# Mutations in a minibinder against a Frischella perrara protein

The target is a bacterial transcription activator effector binding domain-containing protein from Frischella perrara.

Target sequence: MFSNNLQIIGRQTLKKMIGKSIELYTTHHSLDISEQSNNQKIFNLWQQFMVKYYSQLKPFLINENIISLEGTIADNHIRKWAMVEIDDENDNLSKFTELEILTLNSNYFGFTHTGSAIQFNSSFQKSIEYLKTNKIQIDERYPRLEIMHNIYQPDVPLSKEQFWIPIIC

Starting binder sequence: MKEDSPSEDEILVFFFIIREILRTGPSNFSKKTLKFYLDIAEFYFSKSEDPELNELFKEIFKEIKKELE

All structures and binding outcomes here are computed predictions, not measurements.

## 1. Arg19 to Leu

The starting binder is the first template, the design each mutant is compared with. Its Arg19, in helix 1, forms salt bridges with target Glu146 and Glu161 and lies against Met148 and Tyr152. With Leu, predicted affinity decreases sharply. No reliable complex emerges, probably because Leu leaves both acids without this charged partner.

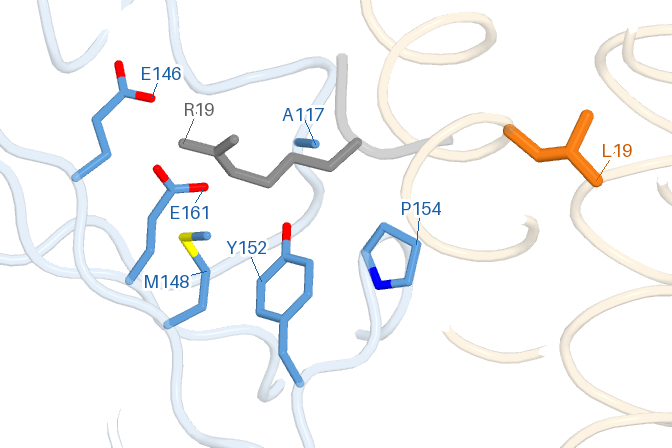
Arg19 to Leu, overlaid on the template's pose near target Glu146 and Glu161, with the old side chain gray, the new one orange and target residues blue. Here and below, any dashes link polar atoms that lie close in one sampled model; the text follows the consensus of the predictions, so the two can differ.

## 2. Leu12 to Tyr

Binder Leu12, also in helix 1, touches target Met50 and Asn150. The Tyr design ranks far worse. Its placement is uncertain, and the rigid ring may be too bulky here.

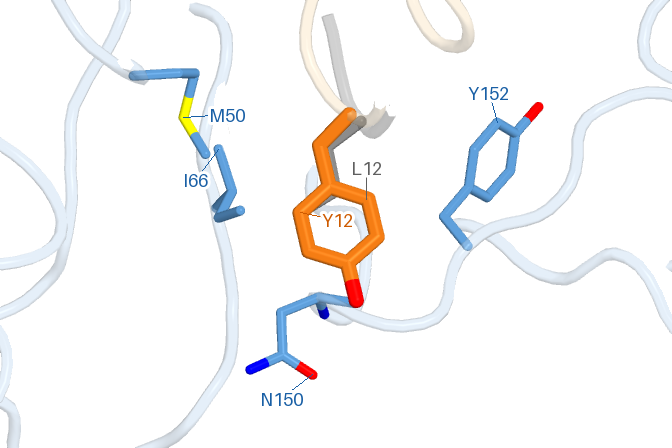
Leu12 to Tyr, overlaid on the template's pose near target Met50 and Asn150.

## 3. Phe16 to Trp

Phe16 of helix 1 sits among target Trp46, Ile66, Met148 and Tyr152. Trp comes out far behind in the prediction, with no dependable binding mode. Its larger ring system plausibly overfills this hydrophobic pocket.

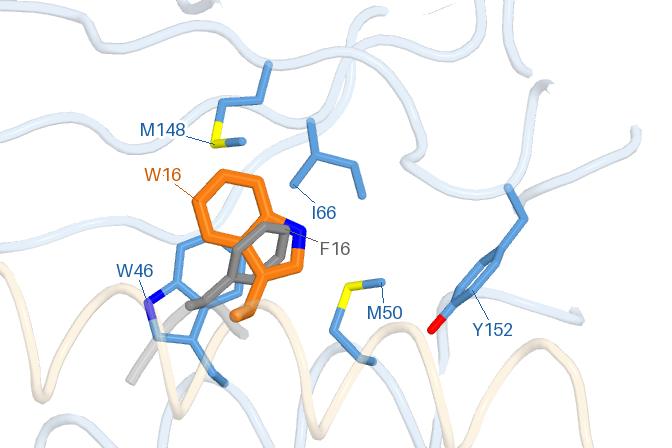
Phe16 to Trp, with target Trp46, Ile66, Met148 and Tyr152.

## 4. Phe29 to Thr

Phe29, in the binder loop after helix 1, rests against target Ser34. Thr is expected to reduce affinity. The docking becomes uncertain, perhaps because a small side chain covers less of the target's loop.

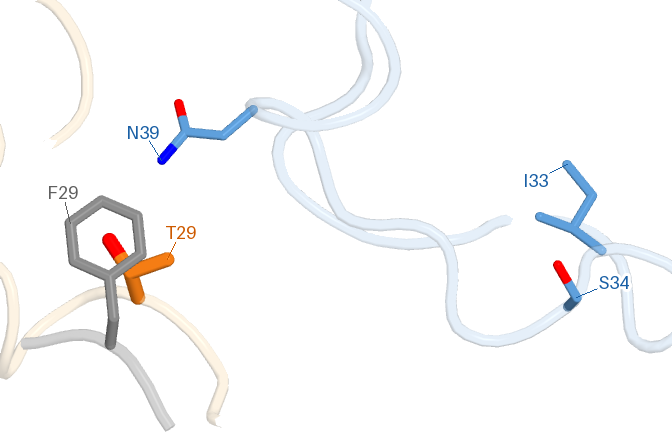
Phe29 to Thr, with target Ile33, Ser34 and Asn39.

## 5. Arg23 to Met

Arg23 of helix 1 contacts target Ala117 and Phe120, makes a backbone hydrogen bond to Asn121 and pairs with Glu146, though it is also near the positive Arg144. The Met design ranks worse and lacks a trustworthy pose. Losing the salt bridge seems to outweigh any relief from repulsion.

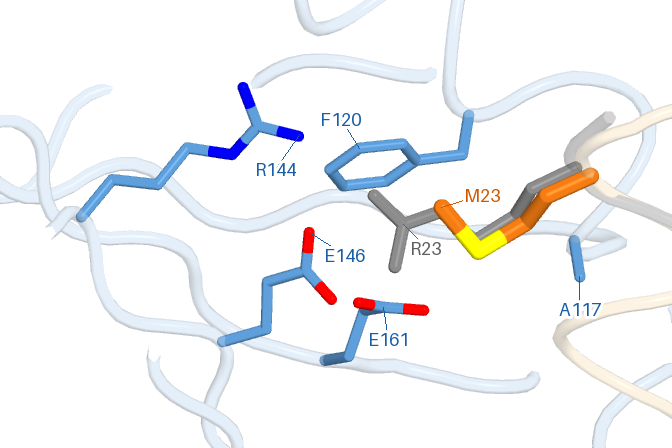
Arg23 to Met, with target Phe120, Arg144 and Glu146.

## 6. Phe16 to Tyr

This mutation adds a hydroxyl to the binder ring nestled among target Trp46, Ile66, Met148 and Tyr152. Predicted affinity decreases, and the complex is poorly defined. Together with Trp, this suggests that the pocket accepts neither extra bulk nor added polarity.

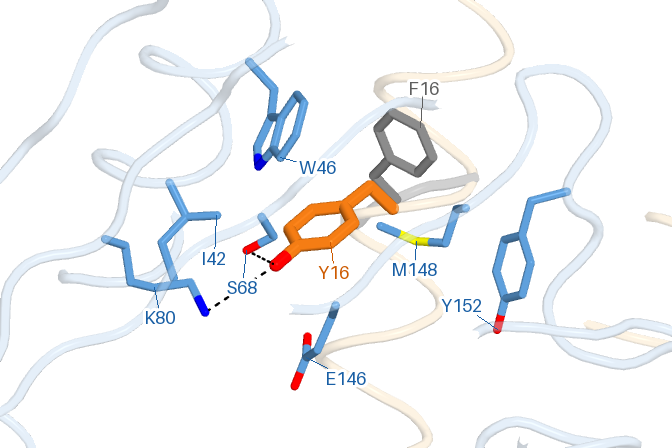
Phe16 to Tyr, with target Trp46, Met148 and Tyr152.

## 7. Phe15 to Ile

Phe15 of helix 1 lies against target Gln153 and Pro154. Ile is expected to reduce affinity greatly. No credible arrangement is found; a branched side chain may be a poor substitute for a flat ring against proline.

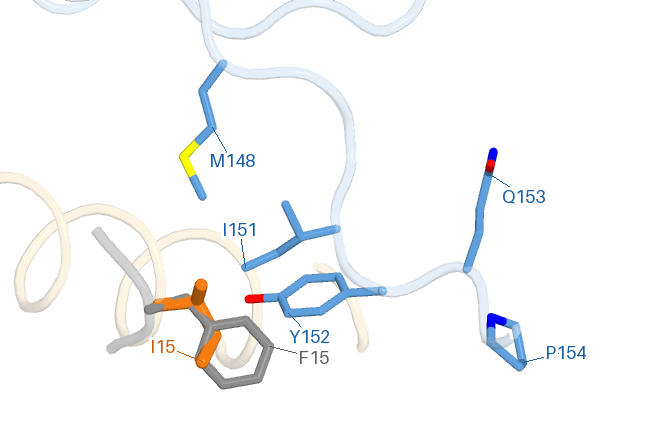
Phe15 to Ile, with target Gln153 and Pro154.

## 8. Phe29 to Gln

Gln replaces the binder loop's ring beside target Ser34. The design comes out behind in the prediction, without a settled pose. Since Thr also loses, the position probably benefits from a broad, nonpolar surface.

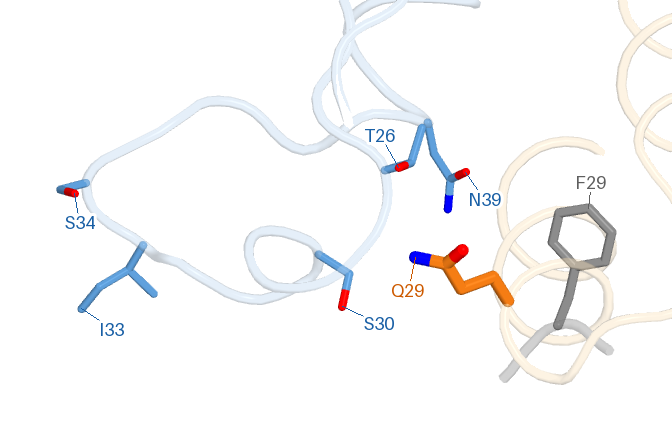
Phe29 to Gln, with target Ile33, Ser34 and Asn39.

## 9. Ile60 to Met

Ile60, in binder helix 3, only grazes target Pro154 and Asp155. Met ranks worse and leaves the docking in doubt. Such marginal contacts do not explain the loss.

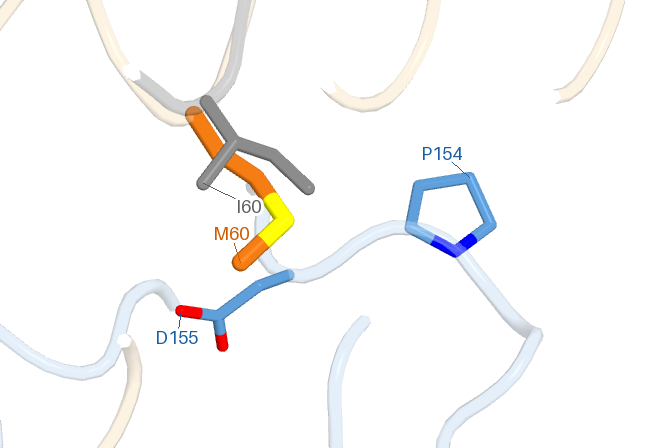
Ile60 to Met, with target Pro154 and Asp155.

## 10. Leu22 to Glu

Leu22 of helix 1 meets target Ala117, Ile118 and Asp155. With Glu, predicted affinity decreases. The pose is unreliable, but a negative charge would plausibly suit neither the nonpolar residues nor the nearby aspartate.

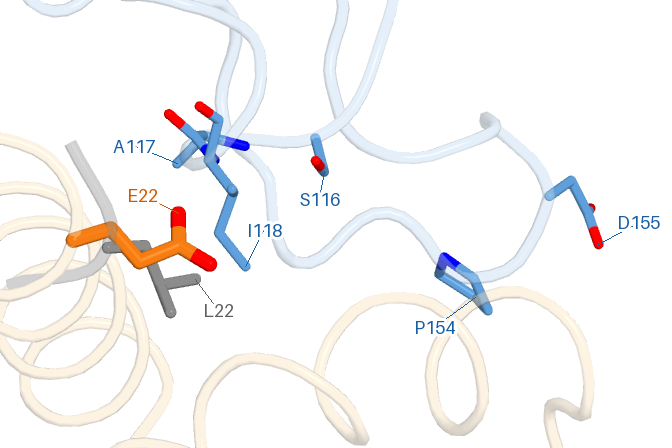
Leu22 to Glu, with target Ala117, Ile118 and Asp155.

## 11. Arg23 to Pro

Pro replaces the binder arginine that reaches target Ala117, Phe120, Asn121 and Glu146. The design ranks far worse, with no convincing complex. Like Met, Pro gives up the charge, and it probably also distorts the end of helix 1.

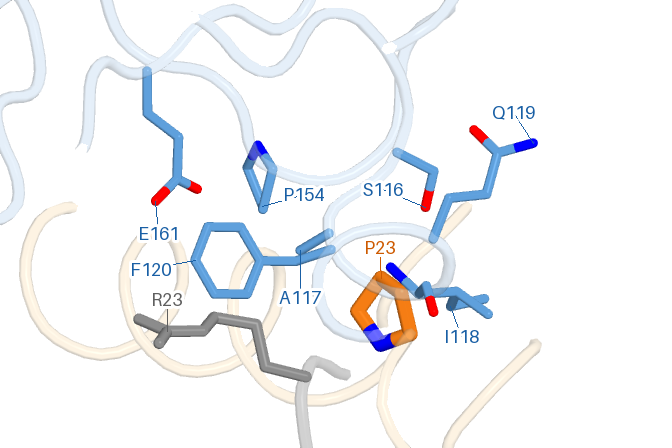
Arg23 to Pro, overlaid on the template's pose near target Ala117 and Phe120.

## 12. Leu12 to Gln

Gln takes the place of the binder leucine beside target Met50 and Asn150. Predicted affinity increases, and this design becomes the template. Gln12 touches target Ile151 and hydrogen-bonds to the backbone of Tyr152, while binder Phe16 gains contact with Met50. A slim, flexible amide can apparently reach a polar partner that Leu cannot bond to, without the bulk of Tyr.

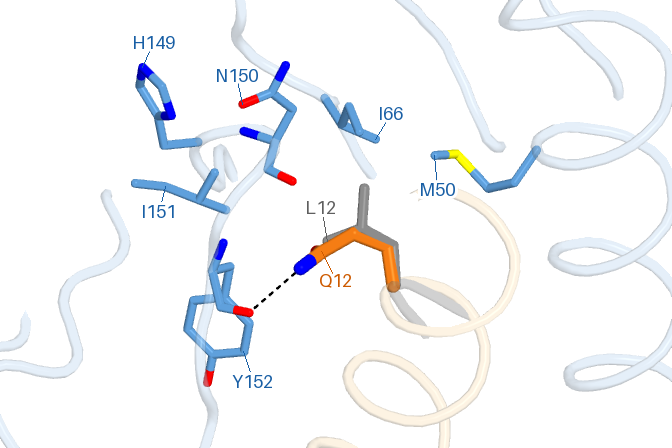
Leu12 to Gln, with target Met50, Ile151 and Tyr152.

## 13. Phe15 to His

On the Gln12 template, His replaces the binder ring lying against target Gln153 and Pro154. The design comes out far ahead in the prediction and is the new template. His15 keeps both contacts and adds a hydrogen bond to the Tyr152 backbone. Elsewhere, binder Tyr37 gains a bond to the backbone of target Gln40, and binder Leu22 loses touch with Pro154. His likely succeeds by combining a flat ring, which Ile lacks, with hydrogen bonding.

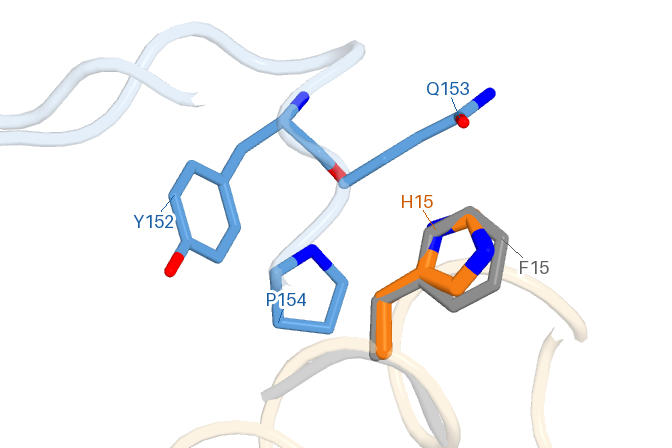
Phe15 to His, with target Tyr152, Gln153 and Pro154.

## 14. Asp9 to Glu

Asp9 of helix 1 touches target Met50 and forms a salt bridge with Lys58. The longer Glu is expected to reduce affinity. It keeps both interactions and reaches target Val51, but binder Phe29 leaves Ser34, Tyr37 loses its bond to Gln40, and Arg23 approaches the target's positive Lys80. The extra length may shift the whole binder.

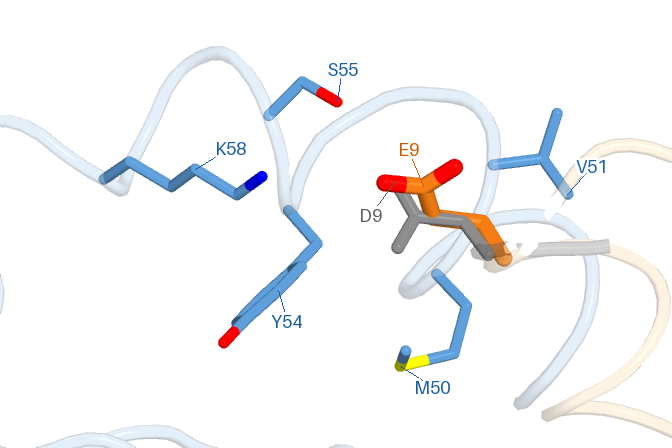
Asp9 to Glu, with target Met50, Val51 and Lys58.

## 15. Phe14 to Met

In the template, Phe14 of helix 1 leans on target Phe43. With Met, predicted affinity decreases steeply. Met14 hardly reaches Phe43, and the binder loses both the Asp9 salt bridge and the His15 hydrogen bond. The aromatic pairing probably helps hold the helix in position.

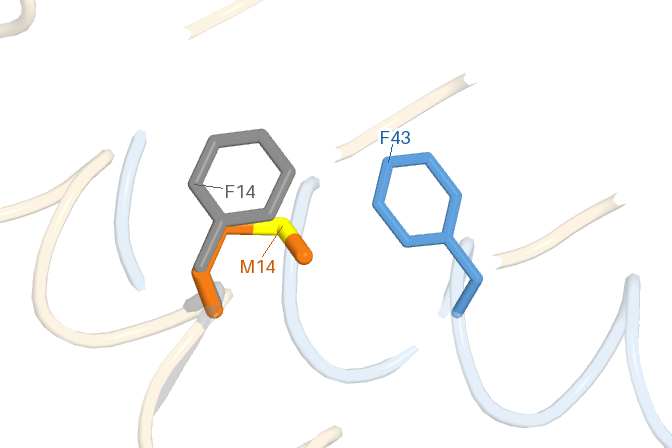
Phe14 to Met, with target Phe43.

## 16. Thr33 to Asp

Thr33, in binder helix 2, brushes target Gln36 and Asn39. Asp ranks worse. It makes new hydrogen bonds to target Ser37 and Asn39, but binder Asp9 and Glu20 lose their salt bridges to Lys58 and Lys80, and Phe14 leaves Phe43. The peripheral gains seem to come at the expense of helix 1.

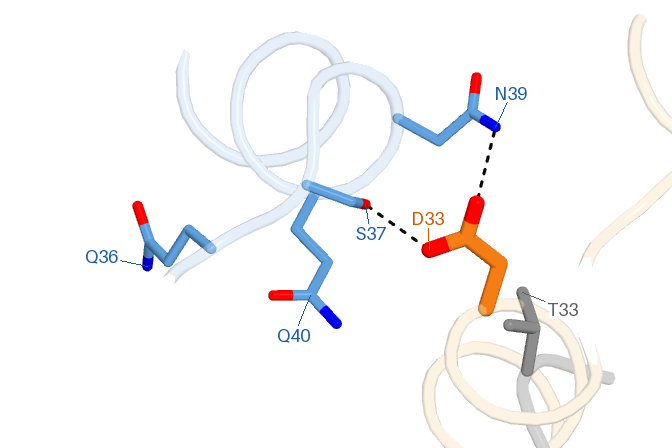
Thr33 to Asp, with target Gln36, Ser37 and Asn39.

## 17. Leu22 to Met

Met replaces the binder leucine against target Ala117, Ile118 and Asp155. The design comes out behind in the prediction. Met22 keeps these neighbors and adds Pro154, yet the Asp9 salt bridge and the hydrogen bonds from His15 to Tyr152 and Tyr37 to Gln40 disappear. As Glu also loses, the site may prefer Leu's compact, nonpolar shape.

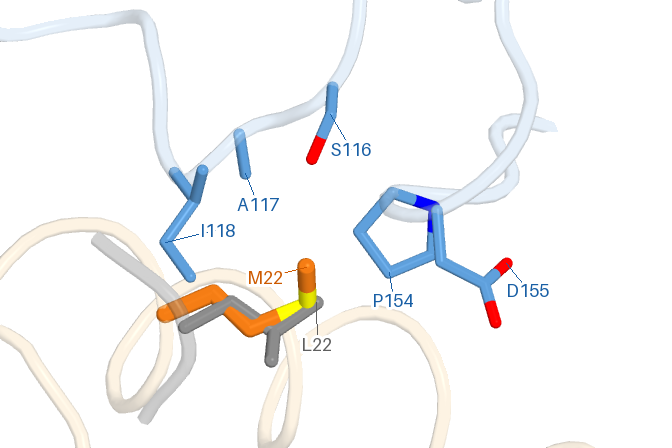
Leu22 to Met, with target Ala117, Ile118, Pro154 and Asp155.

## 18. Gln12 to Leu

Binder Gln12 now touches target Met50 and Ile151 and bonds to the Tyr152 backbone; this mutation restores the starting residue. Predicted affinity decreases. Leu returns to Met50 and Asn150 without the hydrogen bond, which suggests that this bond still matters alongside His15.

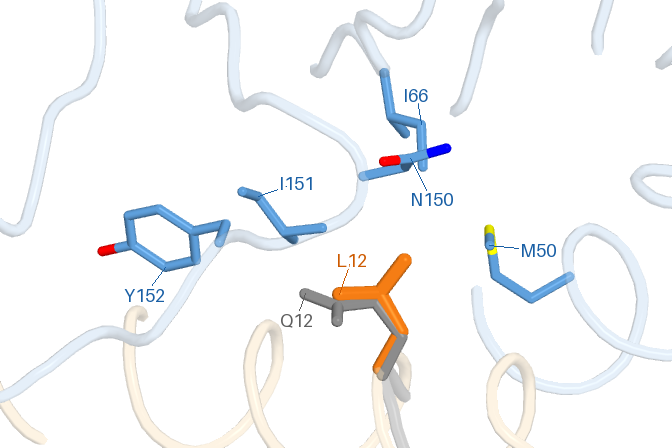
Gln12 to Leu, with target Met50, Asn150, Ile151 and Tyr152.

## The final design

The best design is number 13, carrying Leu12 to Gln and Phe15 to His. It ranks far better than the start, and its interface is predicted with confidence.

Final binder sequence: MKEDSPSEDEIQVFHFIIREILRTGPSNFSKKTLKFYLDIAEFYFSKSEDPELNELFKEIFKEIKKELE

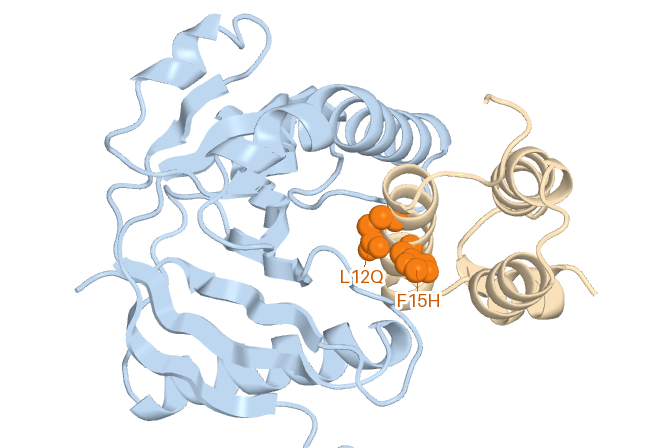
The final complex, with the target pale blue, the binder pale orange and the side chains that differ from the start as orange spheres.

## What the predictions favor

Binder helix 1 carries most of the modelled interface. The predictions favor Phe16 in the pocket around target Trp46, Phe14 against Phe43, and Leu22 beside Ala117 and Ile118. They also favor hydrogen bonds to the target's Tyr152 backbone, from a flexible amide at binder position 12 and a polar ring at 15. Arg19 and Arg23 complement the acidic patch of target Glu146 and Glu161, a short acid at binder position 9 suits Lys58, and Phe29 covers the target loop near Ser34.

The predictions disfavor enlarging Phe16, removing either arginine, placing Tyr at 12 or Pro at 23, and giving up the rings at 14, 15 or 29. An added contact is not enough: Glu9, Met22 and Asp33 each gain locally, but lose interactions elsewhere and are expected to reduce affinity.